Nanobody variants against a bacterial DUF2281 domain-containing protein

Target, a DUF2281 domain-containing protein: MTNFHHGKITLEVPDELSEQLLRIGDRLPDLLALSLQQPLLPTKIYHDILDFLTSKPTPEQIIAFRPTAQMQERLNTLLIKSETGELTGTEKQELDEYERIEHLIIMLKAGSLPYLER

Starting nanobody, numbered sequentially along the chain: QVQLQESGGGLVQPGGSLRLSCAASGFLFHLIPMSWVRQAPGEGREWVSRIPPSGAWTYYADSVKGRFTIARDNVKNTLYLLMDSLKSDDTAVYYCARGTYFTLNIEEYQYWGQGTQVTVSS

Modelled complex:
């Protein structure tokens, strides 16, 4: 019984991107799924994140990544609603999606920010 | 009102172990990323570890990777840091901090505990 749960594709990529993809490792399918799925986030926020992730950001741009003002405002609204018990099921799913995106961003920044000596 | 209270620090010999705890109240702990940060005498703050609300991933500074384990109990609203193979370089005040989504810069954290002292002496 042979069971294949995976497709395989092979891509030629620039060396700099190859290094970034190696750091992502087993999380690459999640990044691709995020870029292809219907958004769980407001459309503009989702497009801004996808535009950044697909723009071939340099290591410097990745380290400097910050949420847009719109993303920060939306996240603050959701956190306030969670404190008052007003968070809906779809809004909870939206928070889960922000956690997934944060993980991808942290993996892209790996070795740069969390390791600063003070 | 947000409150974070660390405990579990103490004096330990090199190679020893400690478990730090942080009791959290005044916010929905299970929705918030949490971090441990330490400050050695005469030095700036150093980020140690971070855990997202789900606990699905854990992140560590290179200086502690493989020796420290971060964990959270979302039912008890408690954050943990299990420290093994302690070295003199680990001597510091350890702070529990409420994280902020998308920012890895600890200078942007607004809520901190009072700290618990860990001393590793030969």
């Amino acid at each position: 019984m042979t069971n294949f749960h995976h497709g395989k594709i092979t891509l030629e990529v620039p060396d700099e991107l190859s290094e970034q993809l190696l750091r992502i490792g087993d999380r690459l399918p999640d990044l691709l799924a995020l870029s292809l799925q219907q958004p769980l986030l407001p459309t503009k926020i989702y497009h801004d994140i996808l535009d950044f992730l697909t723009s071939k950001p340099t290591p410097e741009q990745i380290i400097a990544f910050r949420p847009t003002a719109q993303m920060q405002e939306r996240l603050n609204t959701l956190l306030i609603k969670s404190e008052t018990g007003e968070l809906t099921g779809t809004e909870k799913q939206e928070l889960d999606e922000y956690e997934r995106i944060e993980h991808l961003i942290i993996m892209l920044k790996a070795g740069s920010l969390p390791y600063l000596e003070r | 009102q947000v409150q974070l209270q660390e405990s579990g620090g103490g004096l330990v010999q090199p190679g020893g172990s400690l478990r730090l705890s942080c009791a959290a109240s005044g916010f929905l702990f299970h929705l918030i990323p949490m971090s441990w940060v330490r400050q050695a005498p005469g030095e700036g703050r150093e980020w140690v570890s971070r855990i997202p609300p789900s606990g699905a991933w854990t992140y560590y500074a290179d200086s502690v990777k493989g020796r420290f384990t971060i964990a959270r109990d979302n039912v008890k609203n408690t954050l943990y840091l299990l420290m093994d193979s302690l070295k003199s370089d680990d001597t510091a005040v350890y702070y529990c901090a409420r994280g902020t989504y998308f920012t890895l810069n600890i200078e942007e954290y607004q809520y901190w505990g009072q700290g618990t002292q860990v001393t590793v002496s030969s």

All structures here are predicted, and every effect on binding is judged from those models rather than measured.

The first step is Thr100→Val in the binder's CDR3, and its predicted effect is strongly favorable for binding. The threonine only grazes target Glu102, and the valine holds no steady contact. The pose shifts, however: binder Leu31, Trp47 and Arg50 gain packing against target Ser82, Leu113 and Ile106 respectively, while binder Phe102 leaves target Met71. Swapping a hydroxyl for a methyl may help indirectly, by altering how the loop sits. The change is kept.

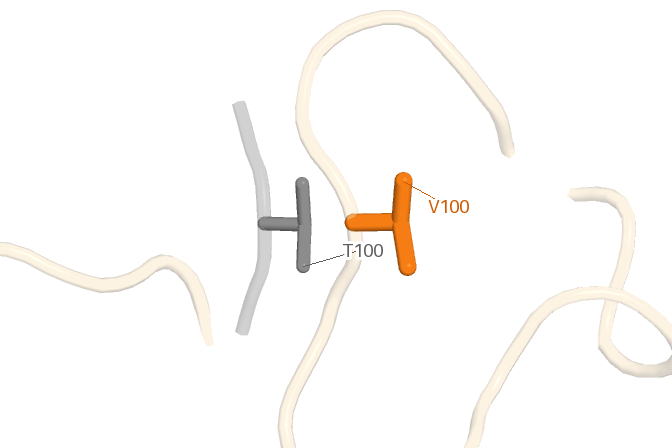
Thr100→Val, with the old side chain gray and the new one orange; target residues are blue in close-ups, but none is near enough to appear here. Only one of the repeated predictions is pictured each time, with dashes for its possible hydrogen bonds; the discussion ignores those that don't recur across predictions.

Pro52→Ser in CDR2 is predicted to make a tighter binder than the best design so far. Proline rests against target Glu99, and serine keeps that contact while adding a hydrogen bond. A small donor beside the carboxylate plausibly accounts for the gain, even though binder Leu31 comes off target Ser82. Ser52 is carried forward.

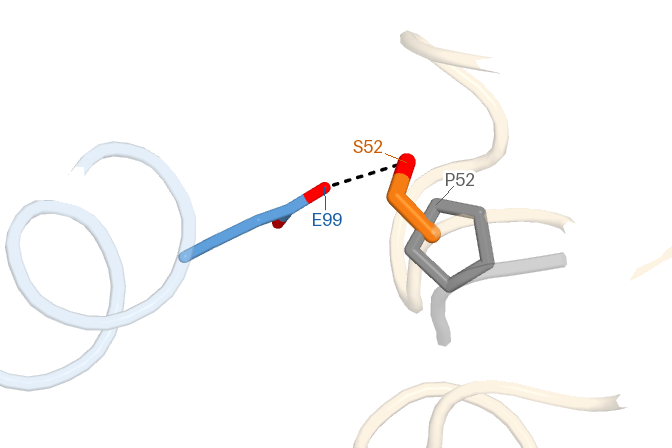
Pro52→Ser, with target Glu99.

Note on Tyr59→Ile in CDR2: predicted binding goes down. Tyrosine hydrogen-bonds to target His103 and lies against His103, Ile106 and Met107. Isoleucine reaches target Ile106, Met107 and Ala110 but not the histidine, which also loses its hydrogen bond with binder Trp57. Nonpolar packing apparently cannot replace these polar contacts, and Tyr59 stays.

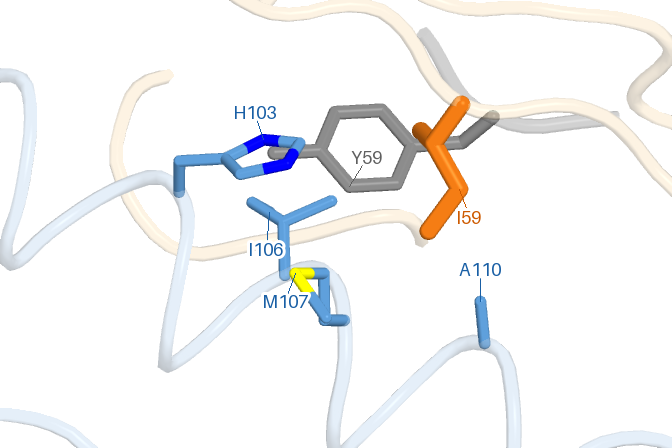
Tyr59→Ile, with target His103, Ile106, Met107 and Ala110.

Against the best design so far, the CDR1 variant Pro33→Lys loses heavily on predicted affinity. Proline hardly meets target Glu102, whereas lysine forms a salt bridge with it. Meanwhile target Glu99 loses its hydrogen bonds with binder Ser54 and its packing with binder Trp57. The new charge pair seems to come at the cost of CDR2's hold on the helix. The change is dropped.

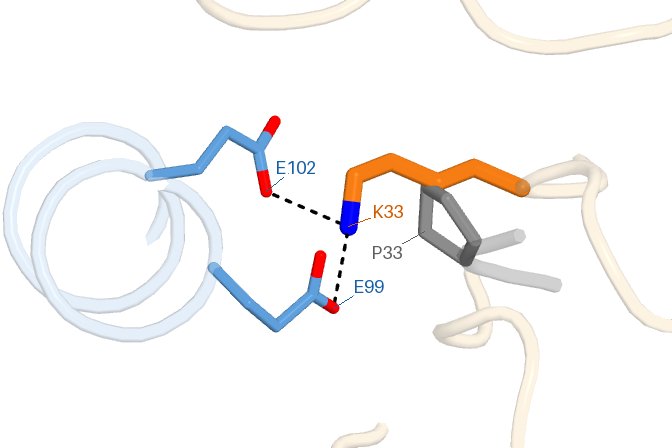
Pro33→Lys, with target Glu99 and Glu102.

Carrying Thr103→Ser in CDR3, the binder is expected to bind about like the best design so far. Threonine leans on target Arg66, while serine only brushes Arg66, Ile106 and Lys109. The packing supplied by the extra methyl appears to matter little. The binder keeps Thr103.

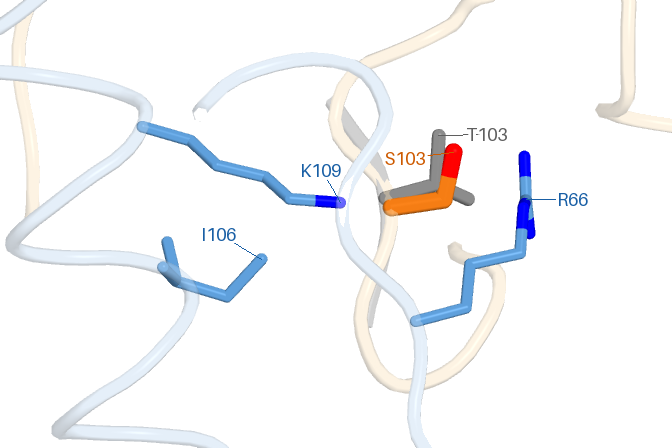
Thr103→Ser, with target Arg66, Ile106 and Lys109.

Applied to the best design so far, Ser54→Leu in CDR2 strongly disfavors predicted binding. Serine makes side-chain and backbone hydrogen bonds with target Glu99. The leucine variant cannot be placed reliably on the target, so its contacts are unknown, but a bulky nonpolar group is probably a poor substitute for a hydroxyl beside this acid. Ser54 stays.

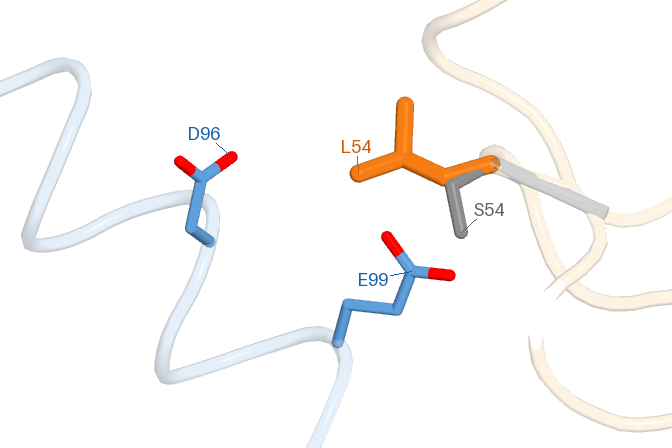
Ser54→Leu, with the variant laid onto the earlier design's pose beside target Asp96 and Glu99.

The next step is Trp57→Gln in CDR2, and its computed effect is strongly unfavorable for binding. Tryptophan spans target Glu99, Arg100 and His103 and hydrogen-bonds to the histidine. Glutamine retains only Glu99 and Arg100. Farther away, binder Trp47, Phe102 and Leu104 lose contact with target Leu113, Gln72 and Lys109 respectively, suggesting that the broad indole helps seat the whole binder. The change is set aside.

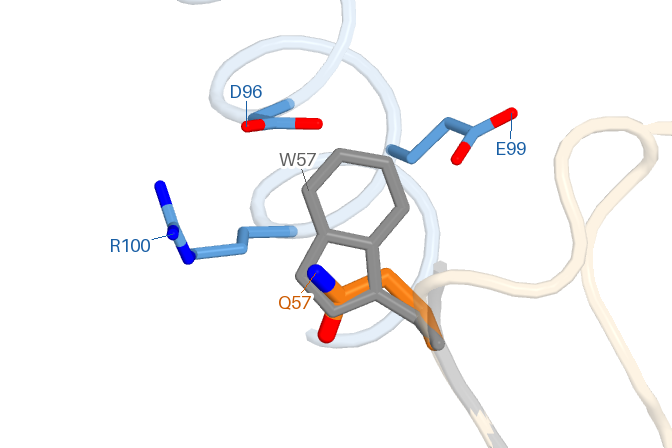
Trp57→Gln, with the old binder laid onto the new pose beside target Asp96, Glu99 and Arg100.

Arg50→Met in CDR2 is predicted to make a much looser binder than the best design so far. Arginine forms a salt bridge with target Glu102 and lies along Ile106, while the uncharged methionine scarcely reaches either. The pose moves, and binder Leu28, Trp47 and Tyr59 part from target Glu83, Leu113 and Met107 respectively. The charge pair likely anchors the orientation, and Arg50 is retained.

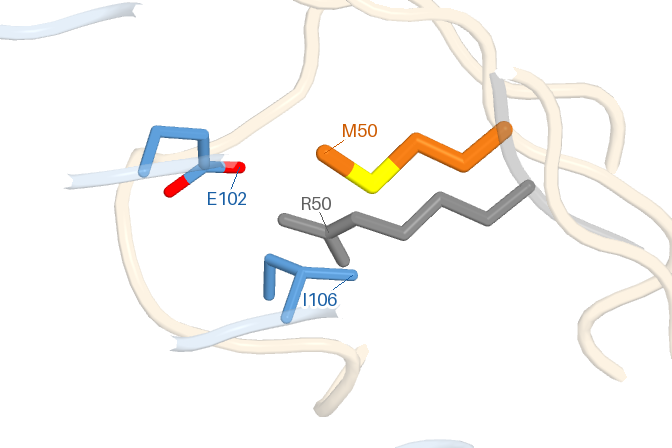
Arg50→Met, with target Glu102 and Ile106.

Note on Trp57→Ser: modelled binding goes down sharply. Serine preserves the hydrogen bond and packing with target His103 but gives up Glu99 and Arg100, the reverse of glutamine. Together, the two variants suggest that this CDR2 position needs a side chain large enough to cover both turns of the target helix. Trp57 stays.

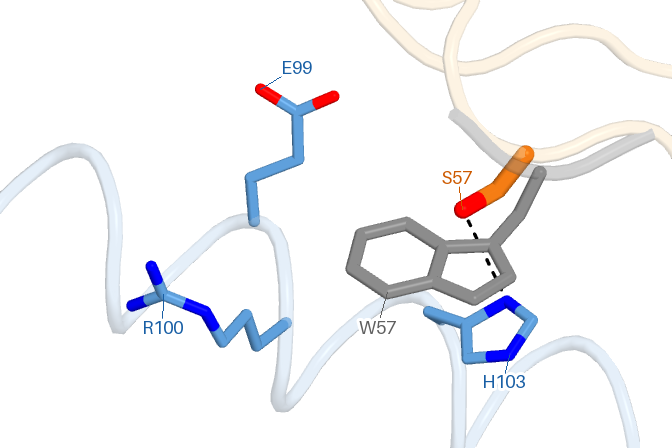
Trp57→Ser, with target Glu99, Arg100 and His103.

Against the best design so far, the CDR3 variant Phe102→Leu loses by a wide margin on predicted affinity. The phenyl ring sits among target Pro67, Gln72, Leu75, Ile101, Glu102 and Ile105. Leucine keeps the backbone hydrogen bonds with target Glu102 and Lys109 and picks up Met71, but no longer reaches Gln72 or Leu75. It probably underfills this largely nonpolar pocket. The change is dropped.

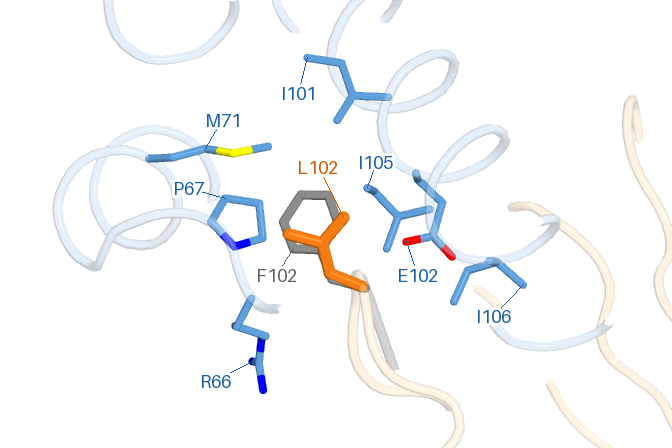
Phe102→Leu, with target Arg66, Pro67, Met71, Ile101, Glu102, Ile105 and Ile106.

Carrying Ile32→Tyr in CDR1, the binder is expected to bind better than the best design so far. Isoleucine, which touches target Leu79 in the starting design, has no steady partner by this step. Tyrosine hydrogen-bonds to target Glu83, and binder Leu31 regains target Ser82. Its longer reach and polar tip seem to suit this acidic edge of the site. Tyr32 is carried forward.

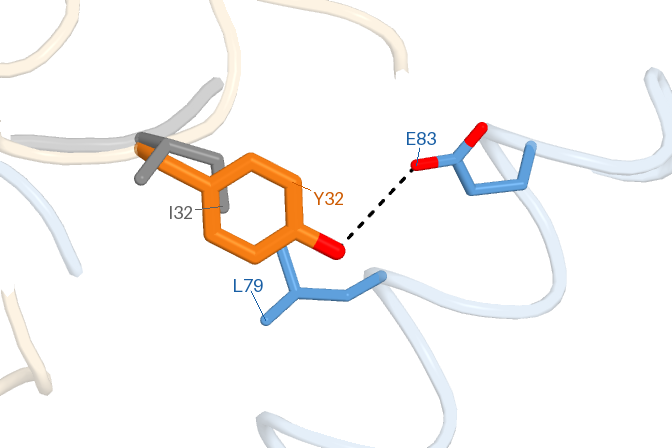
Ile32→Tyr, with target Leu79 and Glu83.

Applied to the best design so far, Gly55→Tyr in CDR2 strongly disfavors computed binding. Glycine skims target Glu99, and tyrosine finds no lasting contact. The pose shifts so that binder His30, Leu31 and Pro53 meet target Glu83, Asn76 and Leu79 respectively. In exchange, binder Leu28 and Tyr32 lose target Glu83, and binder Leu31 loses target Ser82. The turn may need glycine's small size or backbone freedom, and Gly55 stays.

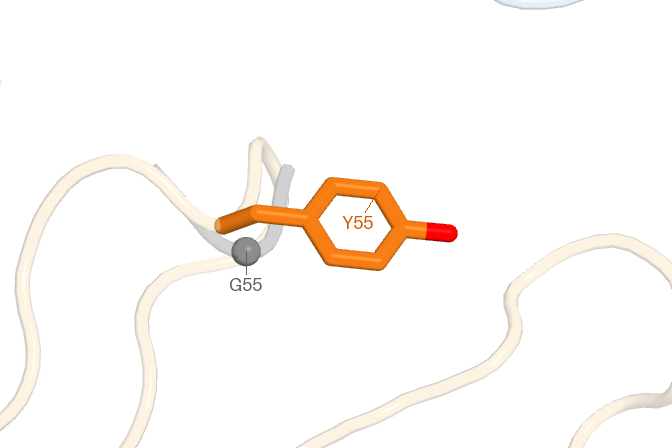
Gly55→Tyr, with the old binder laid onto the new pose and no target residue near enough to draw.

The next step is Tyr59→Leu, and its predicted effect is strongly unfavorable for binding. Like isoleucine, leucine contacts target Ile106, Met107 and Ala110 but loses His103, again pointing to the histidine as an important partner. Binder Trp47 and Phe102 also come away from target Leu113 and Ile101. The contacts do not clearly explain why the penalty is larger than with isoleucine. The change is not kept.

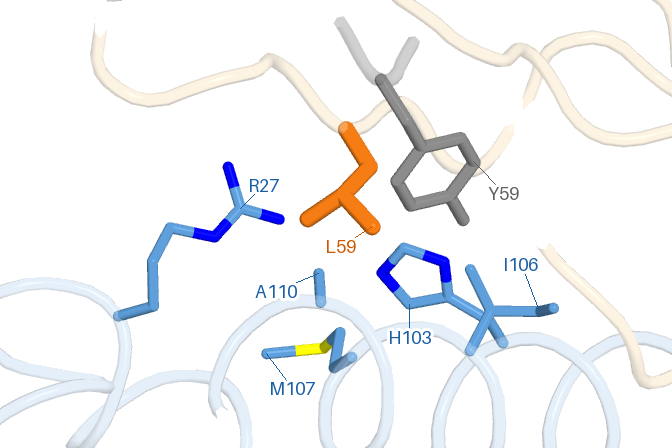
Tyr59→Leu, with target Arg27, His103, Ile106, Met107 and Ala110.

Tyr32→Asp is predicted to make a far looser binder than the best design so far. The CDR1 hydroxyl that bonds to target Glu83 is gone, and the variant has no dependable pose from which to read contacts. Aspartate is short and negatively charged, so it may repel the glutamate that tyrosine engages. Tyr32 is retained.

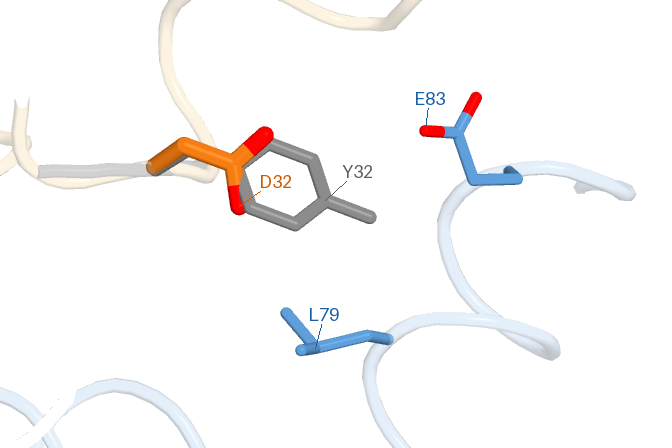
Tyr32→Asp, with the variant laid onto the earlier design's pose beside target Leu79 and Glu83.

Note on Thr103→Ser, now with Tyr32 in the binder: predicted binding stays about where it is. Packing against target Arg66 again gives way to glancing contact with Arg66, Ile106 and Lys109, while binder Ser52 gains packing with target Glu99. Either small hydroxyl residue seems acceptable here, and the binder keeps Thr103.

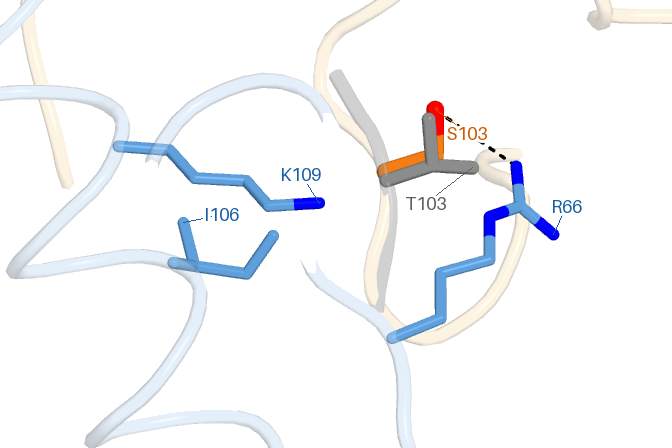
Thr103→Ser, with target Arg66, Ile106 and Lys109.

Against the best design so far, the Tyr59→Thr variant loses heavily on modelled affinity. Of tyrosine's target partners, His103, Ile106, Met107 and Ala110, only Ile106 remains. As with isoleucine and leucine, binder Phe102 also loses target Ile101. Threonine has a hydroxyl, but presumably on too short a side chain to reach the histidine. Tyr59 stays.

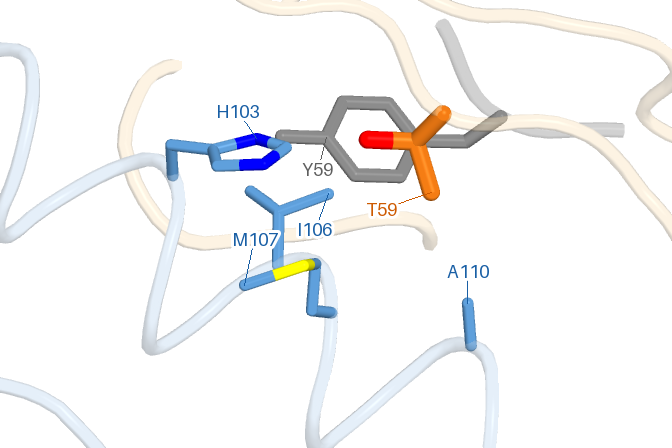
Tyr59→Thr, with target His103, Ile106, Met107 and Ala110.

Carrying Arg50→Phe, the binder is expected to bind far worse than the best design so far. No trustworthy pose emerges. A phenyl ring could in principle replace arginine's packing against target Ile106, but not its salt bridge with Glu102. As with methionine, the missing positive charge is the likely cause. The change is dropped.

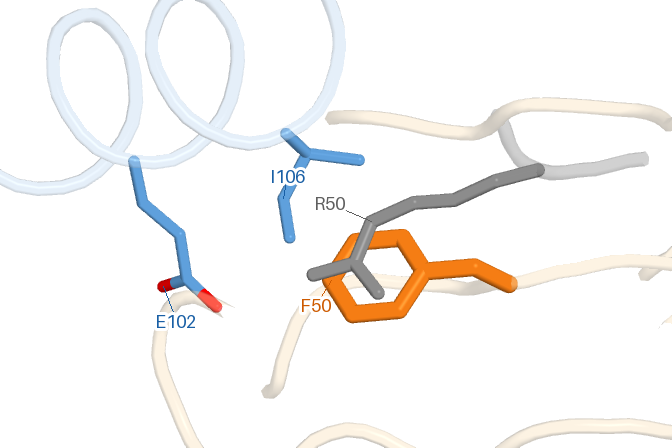
Arg50→Phe, with target Glu102 and Ile106.

Applied to the best design so far, Ser52→Lys strongly disfavors predicted binding. In place of serine's hydrogen bond to target Glu99, lysine forms a salt bridge with that residue and a hydrogen bond to its backbone. However, binder Ser54 loses its bonds to the same glutamate, and binder Phe102 leaves target Tyr98. As at binder position 33, a long cation appears to displace a better-fitting network. Ser52 stays.

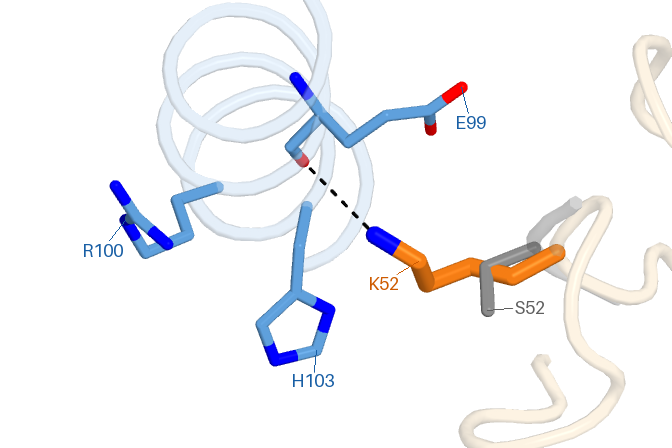
Ser52→Lys, with target Glu99, Arg100 and His103.

The best design overall carries Thr100→Val, Pro52→Ser and Ile32→Tyr. It is predicted to bind far better than the starting nanobody, and its interface is modelled with confidence.

Final sequence: QVQLQESGGGLVQPGGSLRLSCAASGFLFHLYPMSWVRQAPGEGREWVSRISPSGAWTYYADSVKGRFTIARDNVKNTLYLLMDSLKSDDTAVYYCARGVYFTLNIEEYQYWGQGTQVTVSS

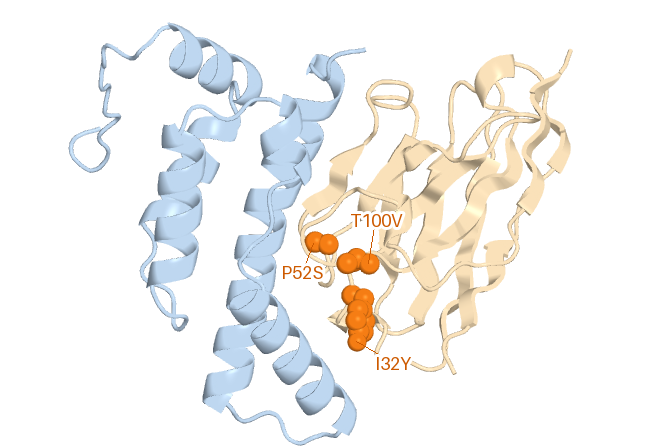
The whole final complex, with the target pale blue, the binder pale orange and the side chains that differ from the start as orange spheres.

The predictions favor a binder whose CDR2 closely matches the target helix from Glu99 to Ala110. On the binder, that means a positive Arg50 for target Glu102, small hydrogen-bonding Ser52 and Ser54 for target Glu99, and large polar aromatics, Trp57 and Tyr59, around target His103. In CDR3 they favor Phe102 in the pocket lined by target Pro67, Leu75, Ile101 and Ile105, along with valine over threonine at position 100, seemingly for an indirect reason. In CDR1 they favor Tyr32 reaching target Glu83. Binder position 103 accepts threonine or serine. Binder Tyr101 and Leu104 add packing, and binder Glu108 pairs with target Arg66, though no step tests these three.

The predictions disfavor smaller side chains at binder positions 57, 59 and 102, nonpolar replacements for Arg50, bulk at 54 or 55, and an acid at 32. They also disfavor lysine at 33 or 52, where a new salt bridge comes with the loss of the hydrogen bonds between binder Ser54 and target Glu99.